The starting design is a 63-residue minibinder that lies against its target, a Nudix hydrolase domain-containing protein, by way of its first and third helices.

Target sequence: MKLEEHFKLIPEVYLVLVRDKKVLLSRRFQTGYEDGNYSMIAGHADGNETMREALAREAKEEAGITIDPKKLEHLLTMHRWCGDHERIGFYFTAEQWGGEIKNTEPNKCDDLAWFPINRLPDNTILYIRKAIECYINGVRYTEFGWGEKQ

Starting binder sequence: RPFDDSPADQQPAYRLLYEIYREARRSGDSDDAIAALRRILRQAKSPRIRHAVRNMIAALERQ

A model of the two together, with the target as the first chain:
Amino acid sequence: MKLEEHFKLIPEVYLVLVRDKKVLLSRRFQTGYEDGNYSMIAGHADGNETMREALAREAKEEAGITIDPKKLEHLLTMHRWCGDHERIGFYFTAEQWGGEIKNTEPNKCDDLAWFPINRLPDNTILYIRKAIECYINGVRYTEFGWGEKQ
Amino acid sequence: RPFDDSPADQQPAYRLLYEIYREARRSGDSDDAIAALRRILRQAKSPRIRHAVRNMIAALERQ
């Protein structure tokens, strides 16, 4: 089949930072999607970059930290049904980074903070909660929303 | 038209849905929340909103 004939989905990248049994979460603000709910440092892959390069770029843009893409370790791939489209999310972690974490996109995030990994905020986005569950249980691939597809 | 596909309609609907979900998780009593979510599902037209509601119902039923 030719390239234009293949099904397409949206690639996303997510940063799972864990320290002292806490995970770094980012509350969405004024984005038009899930505002007021916790997600992670994340973004879309823009093409002409690897998934790890995309995530390093997002980490710098959103939290002011520098991560060598080769030091990002894959944790989970999640395939989401989103009601009218599909997304594939790549979740990575890093043990070390340059700089100090701070909210460098305050127009799109109003809380960037560490939360106990076993006691997430009640308003954590459902697939983010699922991704953290997968991390805790050592699951490296999952599907989200497909059982509820109609 | 609540629960239409427009981005403006989706943000308020998500806040309402999460408030229902959060209350049920906090109280441990999911029955009223599931009933409310099912009423919303019967009226919602947006595929994304309908799917979010189904996900929340499934999560509460596993509680």

Nothing here has been measured; every structure and every outcome is a computed prediction.

On helix 1 of the binder, Q11 and Y14 rest against the target's Y33 to D35, Y18 and Y21 meet its N37 and L126, and R22 and R26 gather at its D122. Binder R25 lies close to a like charge, target R129. On helix 3, P47, R48 and H51 cover the target's stretch from W81 to H85, while H51, R54, N55 and A58 face its C-terminal residues. Each mutant is made from the best design so far, called the incumbent, and replaces it only if predicted to bind better.

The first mutant carries R54H, in helix 3, where the arginine lies along target E148 and Q150. Should this mutation be made, recognition of the target is predicted to deteriorate. The histidine variant cannot be placed with confidence, so its contacts are unknown. A short, mostly neutral ring is plausibly a poor substitute for a long cation beside a glutamate.

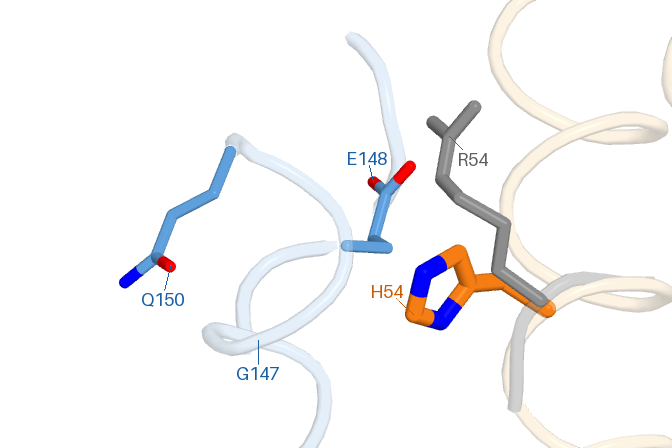
Binder mutation R54H, with the old side chain in gray, the new one in orange, and target G147, E148 and Q150 in blue. In every panel, a dashed line is a polar contact in that particular model; the description keeps to bonds found in a majority of the models.

Y21I replaces a helix 1 tyrosine that leans on target L126. Against the incumbent, still the starting design, it likely loses on binding. No reliable pose emerges. Isoleucine is hydrophobic enough to partner a leucine, so the missing ingredient may be the reach or the broad face of the ring.

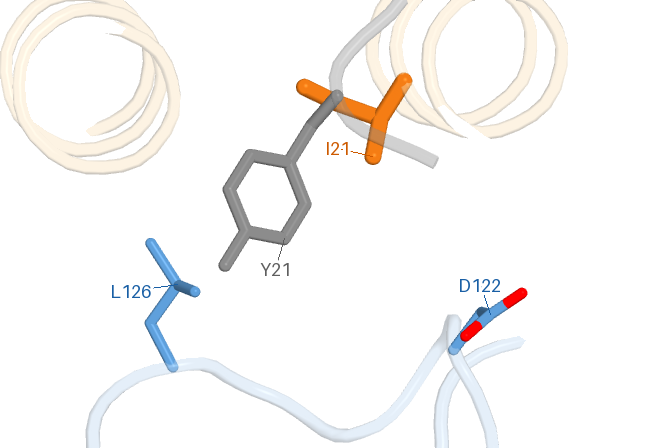
Binder mutation Y21I beside target D122 and L126.

D4H falls in the binder's N-terminal loop, at an aspartate with no lasting contact with the target. In this binder, the mutation is not expected to alter binding appreciably. Histidine finds no steady partner either, which probably explains the indifference, and D4 stays.

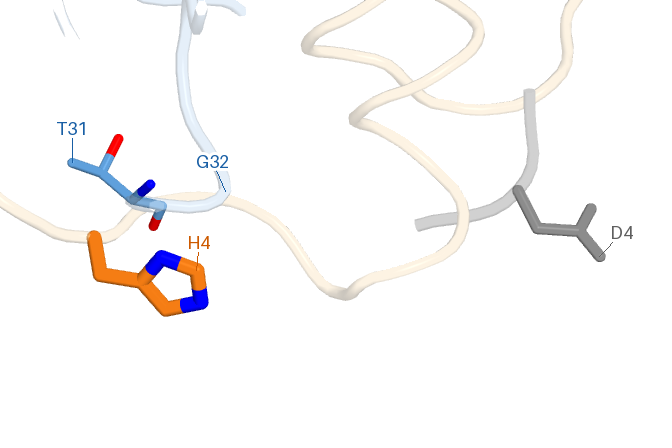
Binder mutation D4H near target T31 and G32, with the old binder superimposed on the new pose.

Y18W enlarges a helix 1 aromatic residue that touches target N37 and hydrogen-bonds to the backbone of target L126. Should the exchange be made, modelled recognition will improve. Tryptophan keeps the N37 contact, extends to target N123 and I125, and hydrogen-bonds to target E34 instead. The wider ring, with its NH donor, seems to span these two segments of the target well enough to outweigh a lost salt bridge between binder R26 and target D122. This mutant becomes the incumbent.

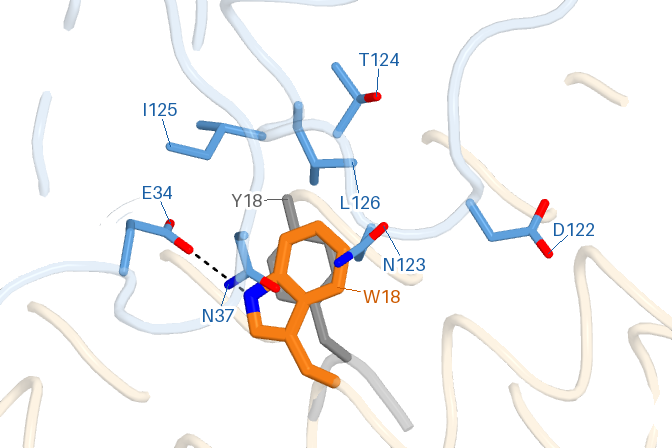
Binder mutation Y18W among target E34, N37 and D122 through L126.

P47Y and H51V come together in helix 3. The proline touches target D84, while the histidine hydrogen-bonds to the backbone of target W81 and nestles among W81, C82, G83, G145 and E148. Against the incumbent, the pair likely loses on binding by a wide margin. The mutant has no trustworthy pose. Valine cannot make the histidine's hydrogen bond, and tyrosine may crowd the target loop, but the blame cannot be apportioned.

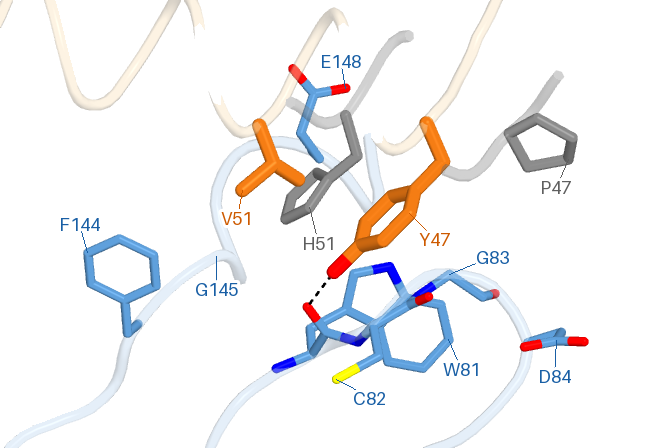
Binder mutations P47Y and H51V with target W81 through D84, F144, G145 and E148.

R26L and R54V exchange two arginines for hydrophobic residues. R26, in helix 1, now only grazes target D122, and R54, in helix 3, still meets target E148 and Q150. In this binder, the combination sharply reduces predicted binding. Its placement is too uncertain to show new contacts. Removing positive charge near acidic residues is a reasonable explanation and agrees with R54H, although neither mutation is tested alone.

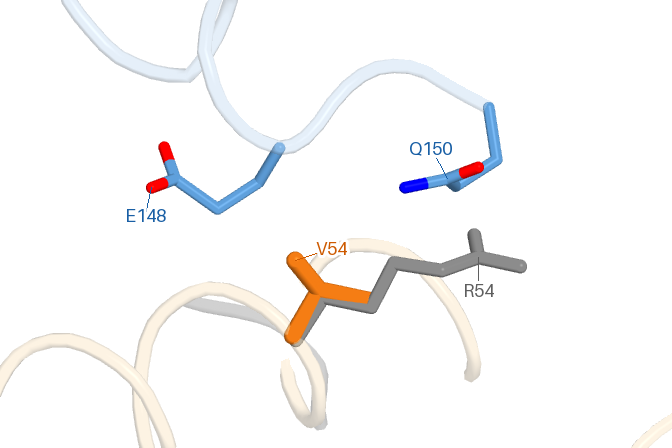
Binder mutation R54V beside target E148 and Q150, with the mutant superimposed on the earlier design's pose.

R62E reverses a charge near the end of helix 3, where the arginine just brushes target E148. Should it be made, recognition is expected to deteriorate. The glutamate holds no steady contact, and binder H51 loses touch with E148. Even a marginal arginine may offer a longer-range attraction to that acidic residue, which glutamate would turn into repulsion.

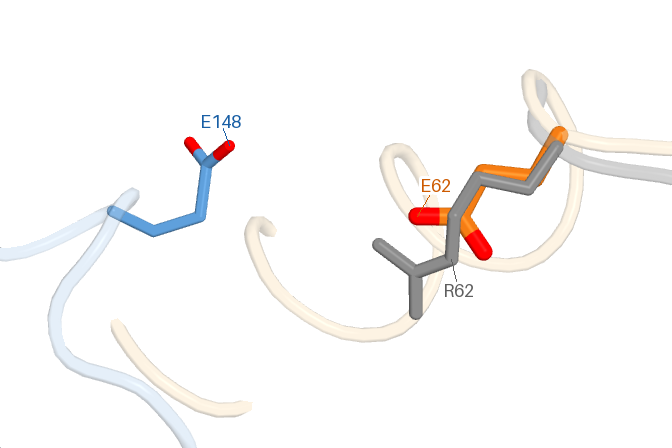
Binder mutation R62E and target E148.

F3K changes a phenylalanine in the N-terminal loop that rests on target R28. Against the incumbent, it likely wins on binding. The lysine lies against target H44, and its backbone hydrogen-bonds to H44 and R87. Binder R1 also gains hydrogen bonds to target S26, A42 and E58, while binder N55 slips away from target F144. Because most of the new bonds use the binder's main chain, the benefit probably comes from a reseating of the loop more than from the lysine's charge. F3K is carried forward with Y18W.

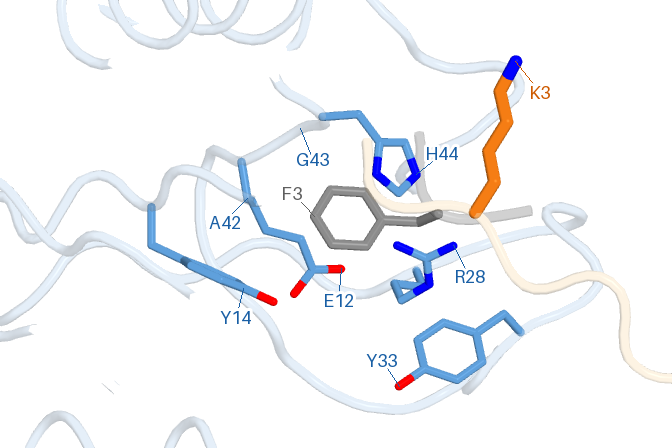
Binder mutation F3K with target R28, A42, G43, H44 and their neighbors.

R62V puts a small branched side chain in place of the helix 3 arginine that skims target E148. In this binder, it greatly reduces computed binding. Valine makes no persistent contact, and the rest of the helix changes its hold. Binder H51 and R54 gain polar bonds to E148 and N55 regains target F144, but R54 leaves target Q150 and A58 leaves E148. These mixed changes do not explain so large a loss. Both replacements of R62 remove a positive charge, and valine, a poor helix former, may also loosen the helix end.

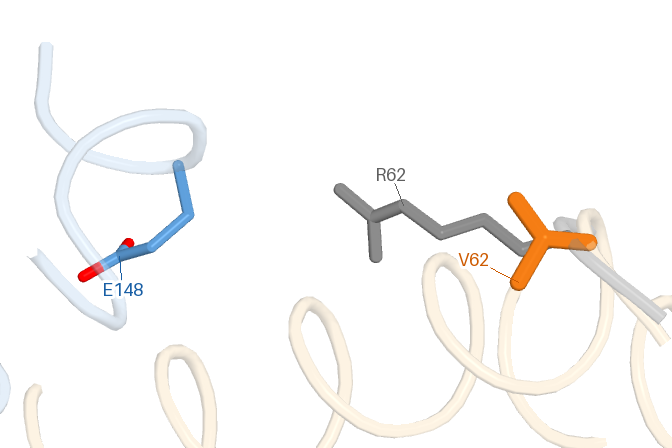
Binder mutation R62V and target E148.

P2W alters the N-terminal loop at a proline that touches target E12, A42 and G43 and accepts a backbone hydrogen bond from target R28. Should tryptophan be introduced, predicted recognition will deteriorate. The ring keeps those neighbors and adds target Y14, but the hydrogen bond to R28 gives way to simple contact. Binder R1 also loses its backbone bonds to target A42 and E62 and its contact with C109. The added bulk appears to push the loop out of register.

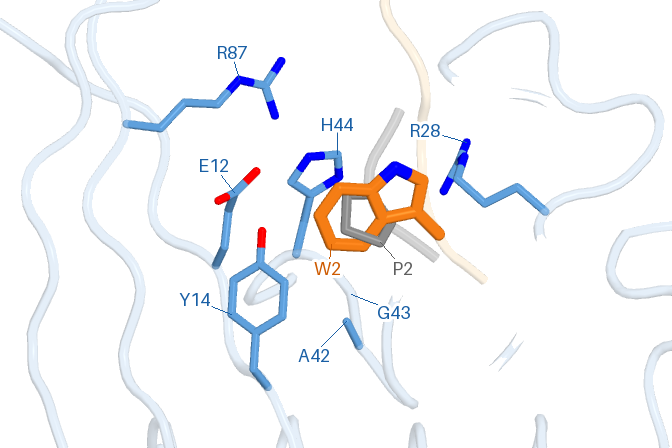
Binder mutation P2W among target E12, Y14, R28, A42 and G43.

R54K substitutes lysine for the helix 3 arginine lying along target E148 and Q150. Against the incumbent, it likely ties on binding. Lysine stays against E148 and hydrogen-bonds to the backbone of Q150. Set beside the histidine and valine mutants, this suggests that a long, positive side chain matters more than the guanidinium group itself. The incumbent keeps its arginine.

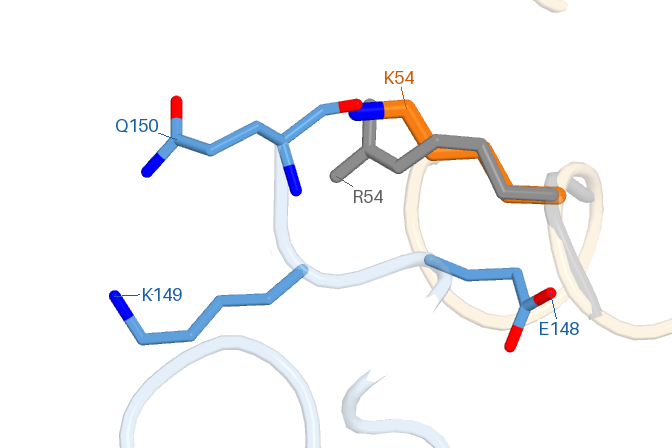
Binder mutation R54K beside target E148, K149 and Q150.

P2R brings a long, charged side chain to the loop position where proline meets target E12, A42 and G43 and bonds through its backbone to R28. In this binder, the mutation is predicted to reduce binding. The arginine trades those contacts for a hydrogen bond to target Y127, and binder K3 loses its backbone bond to target R87. Contacts regained by binder Q11 and N55, with target D35 and F144 respectively, apparently do not compensate. As with tryptophan, disturbed main-chain bonding is the likely cost.

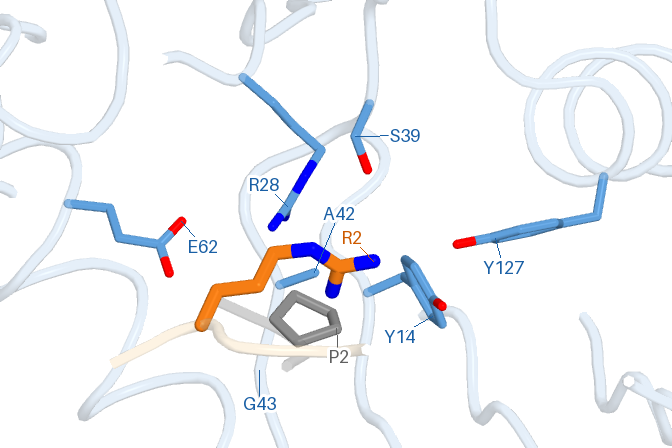
Binder mutation P2R with target R28, A42, G43, Y127 and nearby residues.

N55L replaces a helix 3 asparagine that makes only glancing contact with target L126, F144, G145 and E148. Should it be made, recognition is expected to improve. Leucine settles against F144 and E148, and binder R48 picks up target H85. A nonpolar side chain presumably suits the phenyl ring and the aliphatic part of the glutamate better than an amide does, and leucine also favors a helix. N55L joins the incumbent.

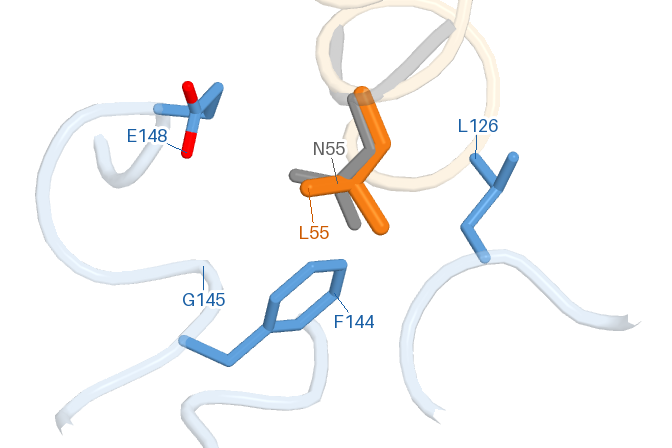
Binder mutation N55L among target L126, F144, G145 and E148.

R1H and R48A change separate parts of the interface. R1, at the tip of the loop, forms salt bridges with target E62 and E105, hydrogen-bonds to S26, touches K108 and C109, and bonds through its backbone to A42, E58 and E62. R48, in helix 3, forms a salt bridge with target D84 and touches H85. Against the incumbent, the double mutant likely loses heavily on binding. The histidine takes up different partners, target E12, Y14, R28, Y33, R87 and Y127, and binder P2 and K3 lose their backbone bonds to target R28 and H44. The alanine scarcely reaches target C82. Lost charge pairing at either site could contribute.

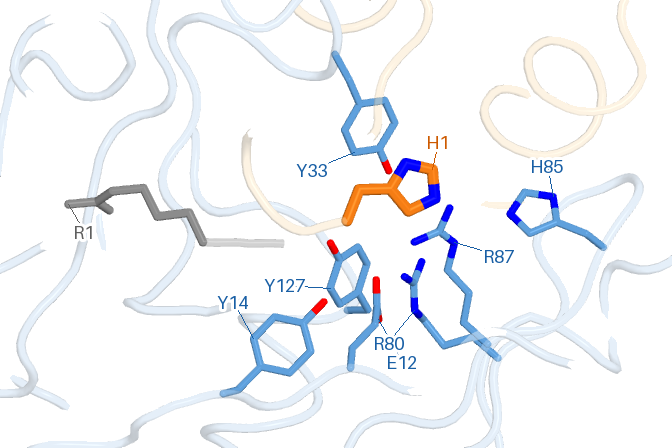
Binder mutation R1H near target E12, Y14, Y33, R87 and Y127, with the old binder superimposed on the new pose.

R1F changes only the terminal arginine, with its salt bridges to target E62 and E105 and its hydrogen bond to S26. In this binder, it reduces modelled binding. Phenylalanine occupies the same site, against target S26, E62, K108 and C109, and keeps the backbone bonds to A42 and E62. The salt bridges and the bonds to S26 and E58 are gone, suggesting that filling this acidic site is less useful than matching its charge.

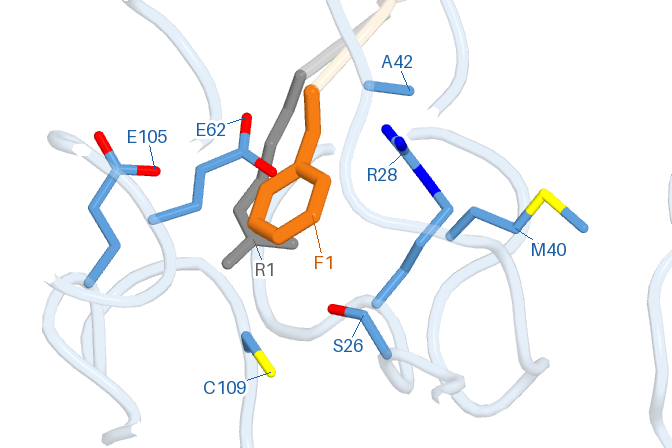
Binder mutation R1F with target S26, A42, E62, E105 and C109.

R48A, now on its own, trims the helix 3 arginine that pairs with target D84 and touches H85. Should it be made, predicted recognition will deteriorate. Alanine retains only a faint contact with target C82, so the missing salt bridge is the probable cause. The loss is smaller than in the double mutant, implying that R1H does additional harm there.

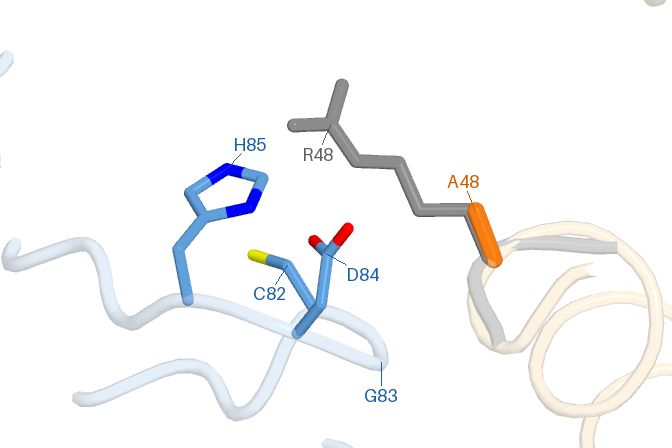
Binder mutation R48A beside target C82, G83, D84 and H85.

P2I and A52K combine a loop mutation with one in helix 3. In the incumbent, the proline touches target Y14, A42 and G43 and bonds through its backbone to R28, while the alanine has no regular partner. Against the incumbent, the pair likely wins on binding. Isoleucine preserves the proline's contacts, including the R28 bond, and adds target E12, Y33 and H44. The lysine forms a salt bridge with target E34. Elsewhere, binder D4 gains a salt bridge with target R87, and binder R1 leaves target C109. Fuller packing and new charge pairs are both plausible causes, and neither mutation can be credited alone. Both are kept.

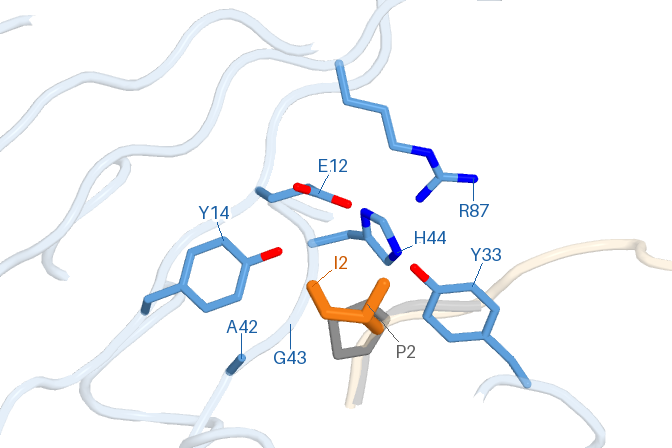
Binder mutation P2I among target E12, Y14, Y33, A42, G43, H44 and R87.

The best design overall thus carries P2I, F3K, Y18W, A52K and N55L. It is predicted to bind far better than the starting design, and its interface is modelled with confidence.

Final binder sequence: RIKDDSPADQQPAYRLLWEIYREARRSGDSDDAIAALRRILRQAKSPRIRHKVRLMIAALERQ

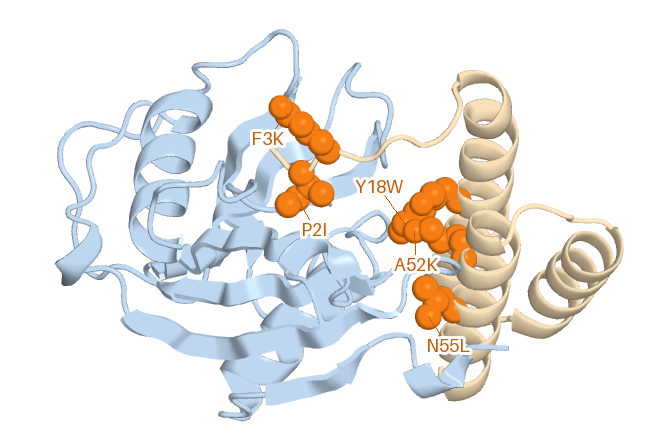
The whole final complex, with the target in pale blue, the binder in pale orange, and the side chains that differ from the start as orange spheres.

For this target, the predictions favor a binder that supplements its two contacting helices with an N-terminal loop held by main-chain hydrogen bonds. In that loop they favor arginine at position 1, paired with target E62 and E105, and lysine over phenylalanine at position 3. Position 2 accommodates a compact nonpolar residue, proline or isoleucine, that preserves the backbone bond to target R28.

On the helices, they favor large aromatic residues at binder positions 18 and 21, tryptophan and tyrosine respectively, near target L126, and leucine at 55 against target F144. Long, positive side chains suit the target's acidic surface: R48 at D84, arginine or lysine at 54 beside E148, and R62 at the margin. Binder H51 at the backbone of target W81 and binder K52 at target E34 also appear useful, though each is tested only alongside another mutation. The predictions argue against removing or reversing the charges at positions 1, 48, 54 and 62, against trading long or aromatic helix residues for short, beta-branched ones, and against side chains at position 2 that gain contacts at the expense of the loop's backbone bonds.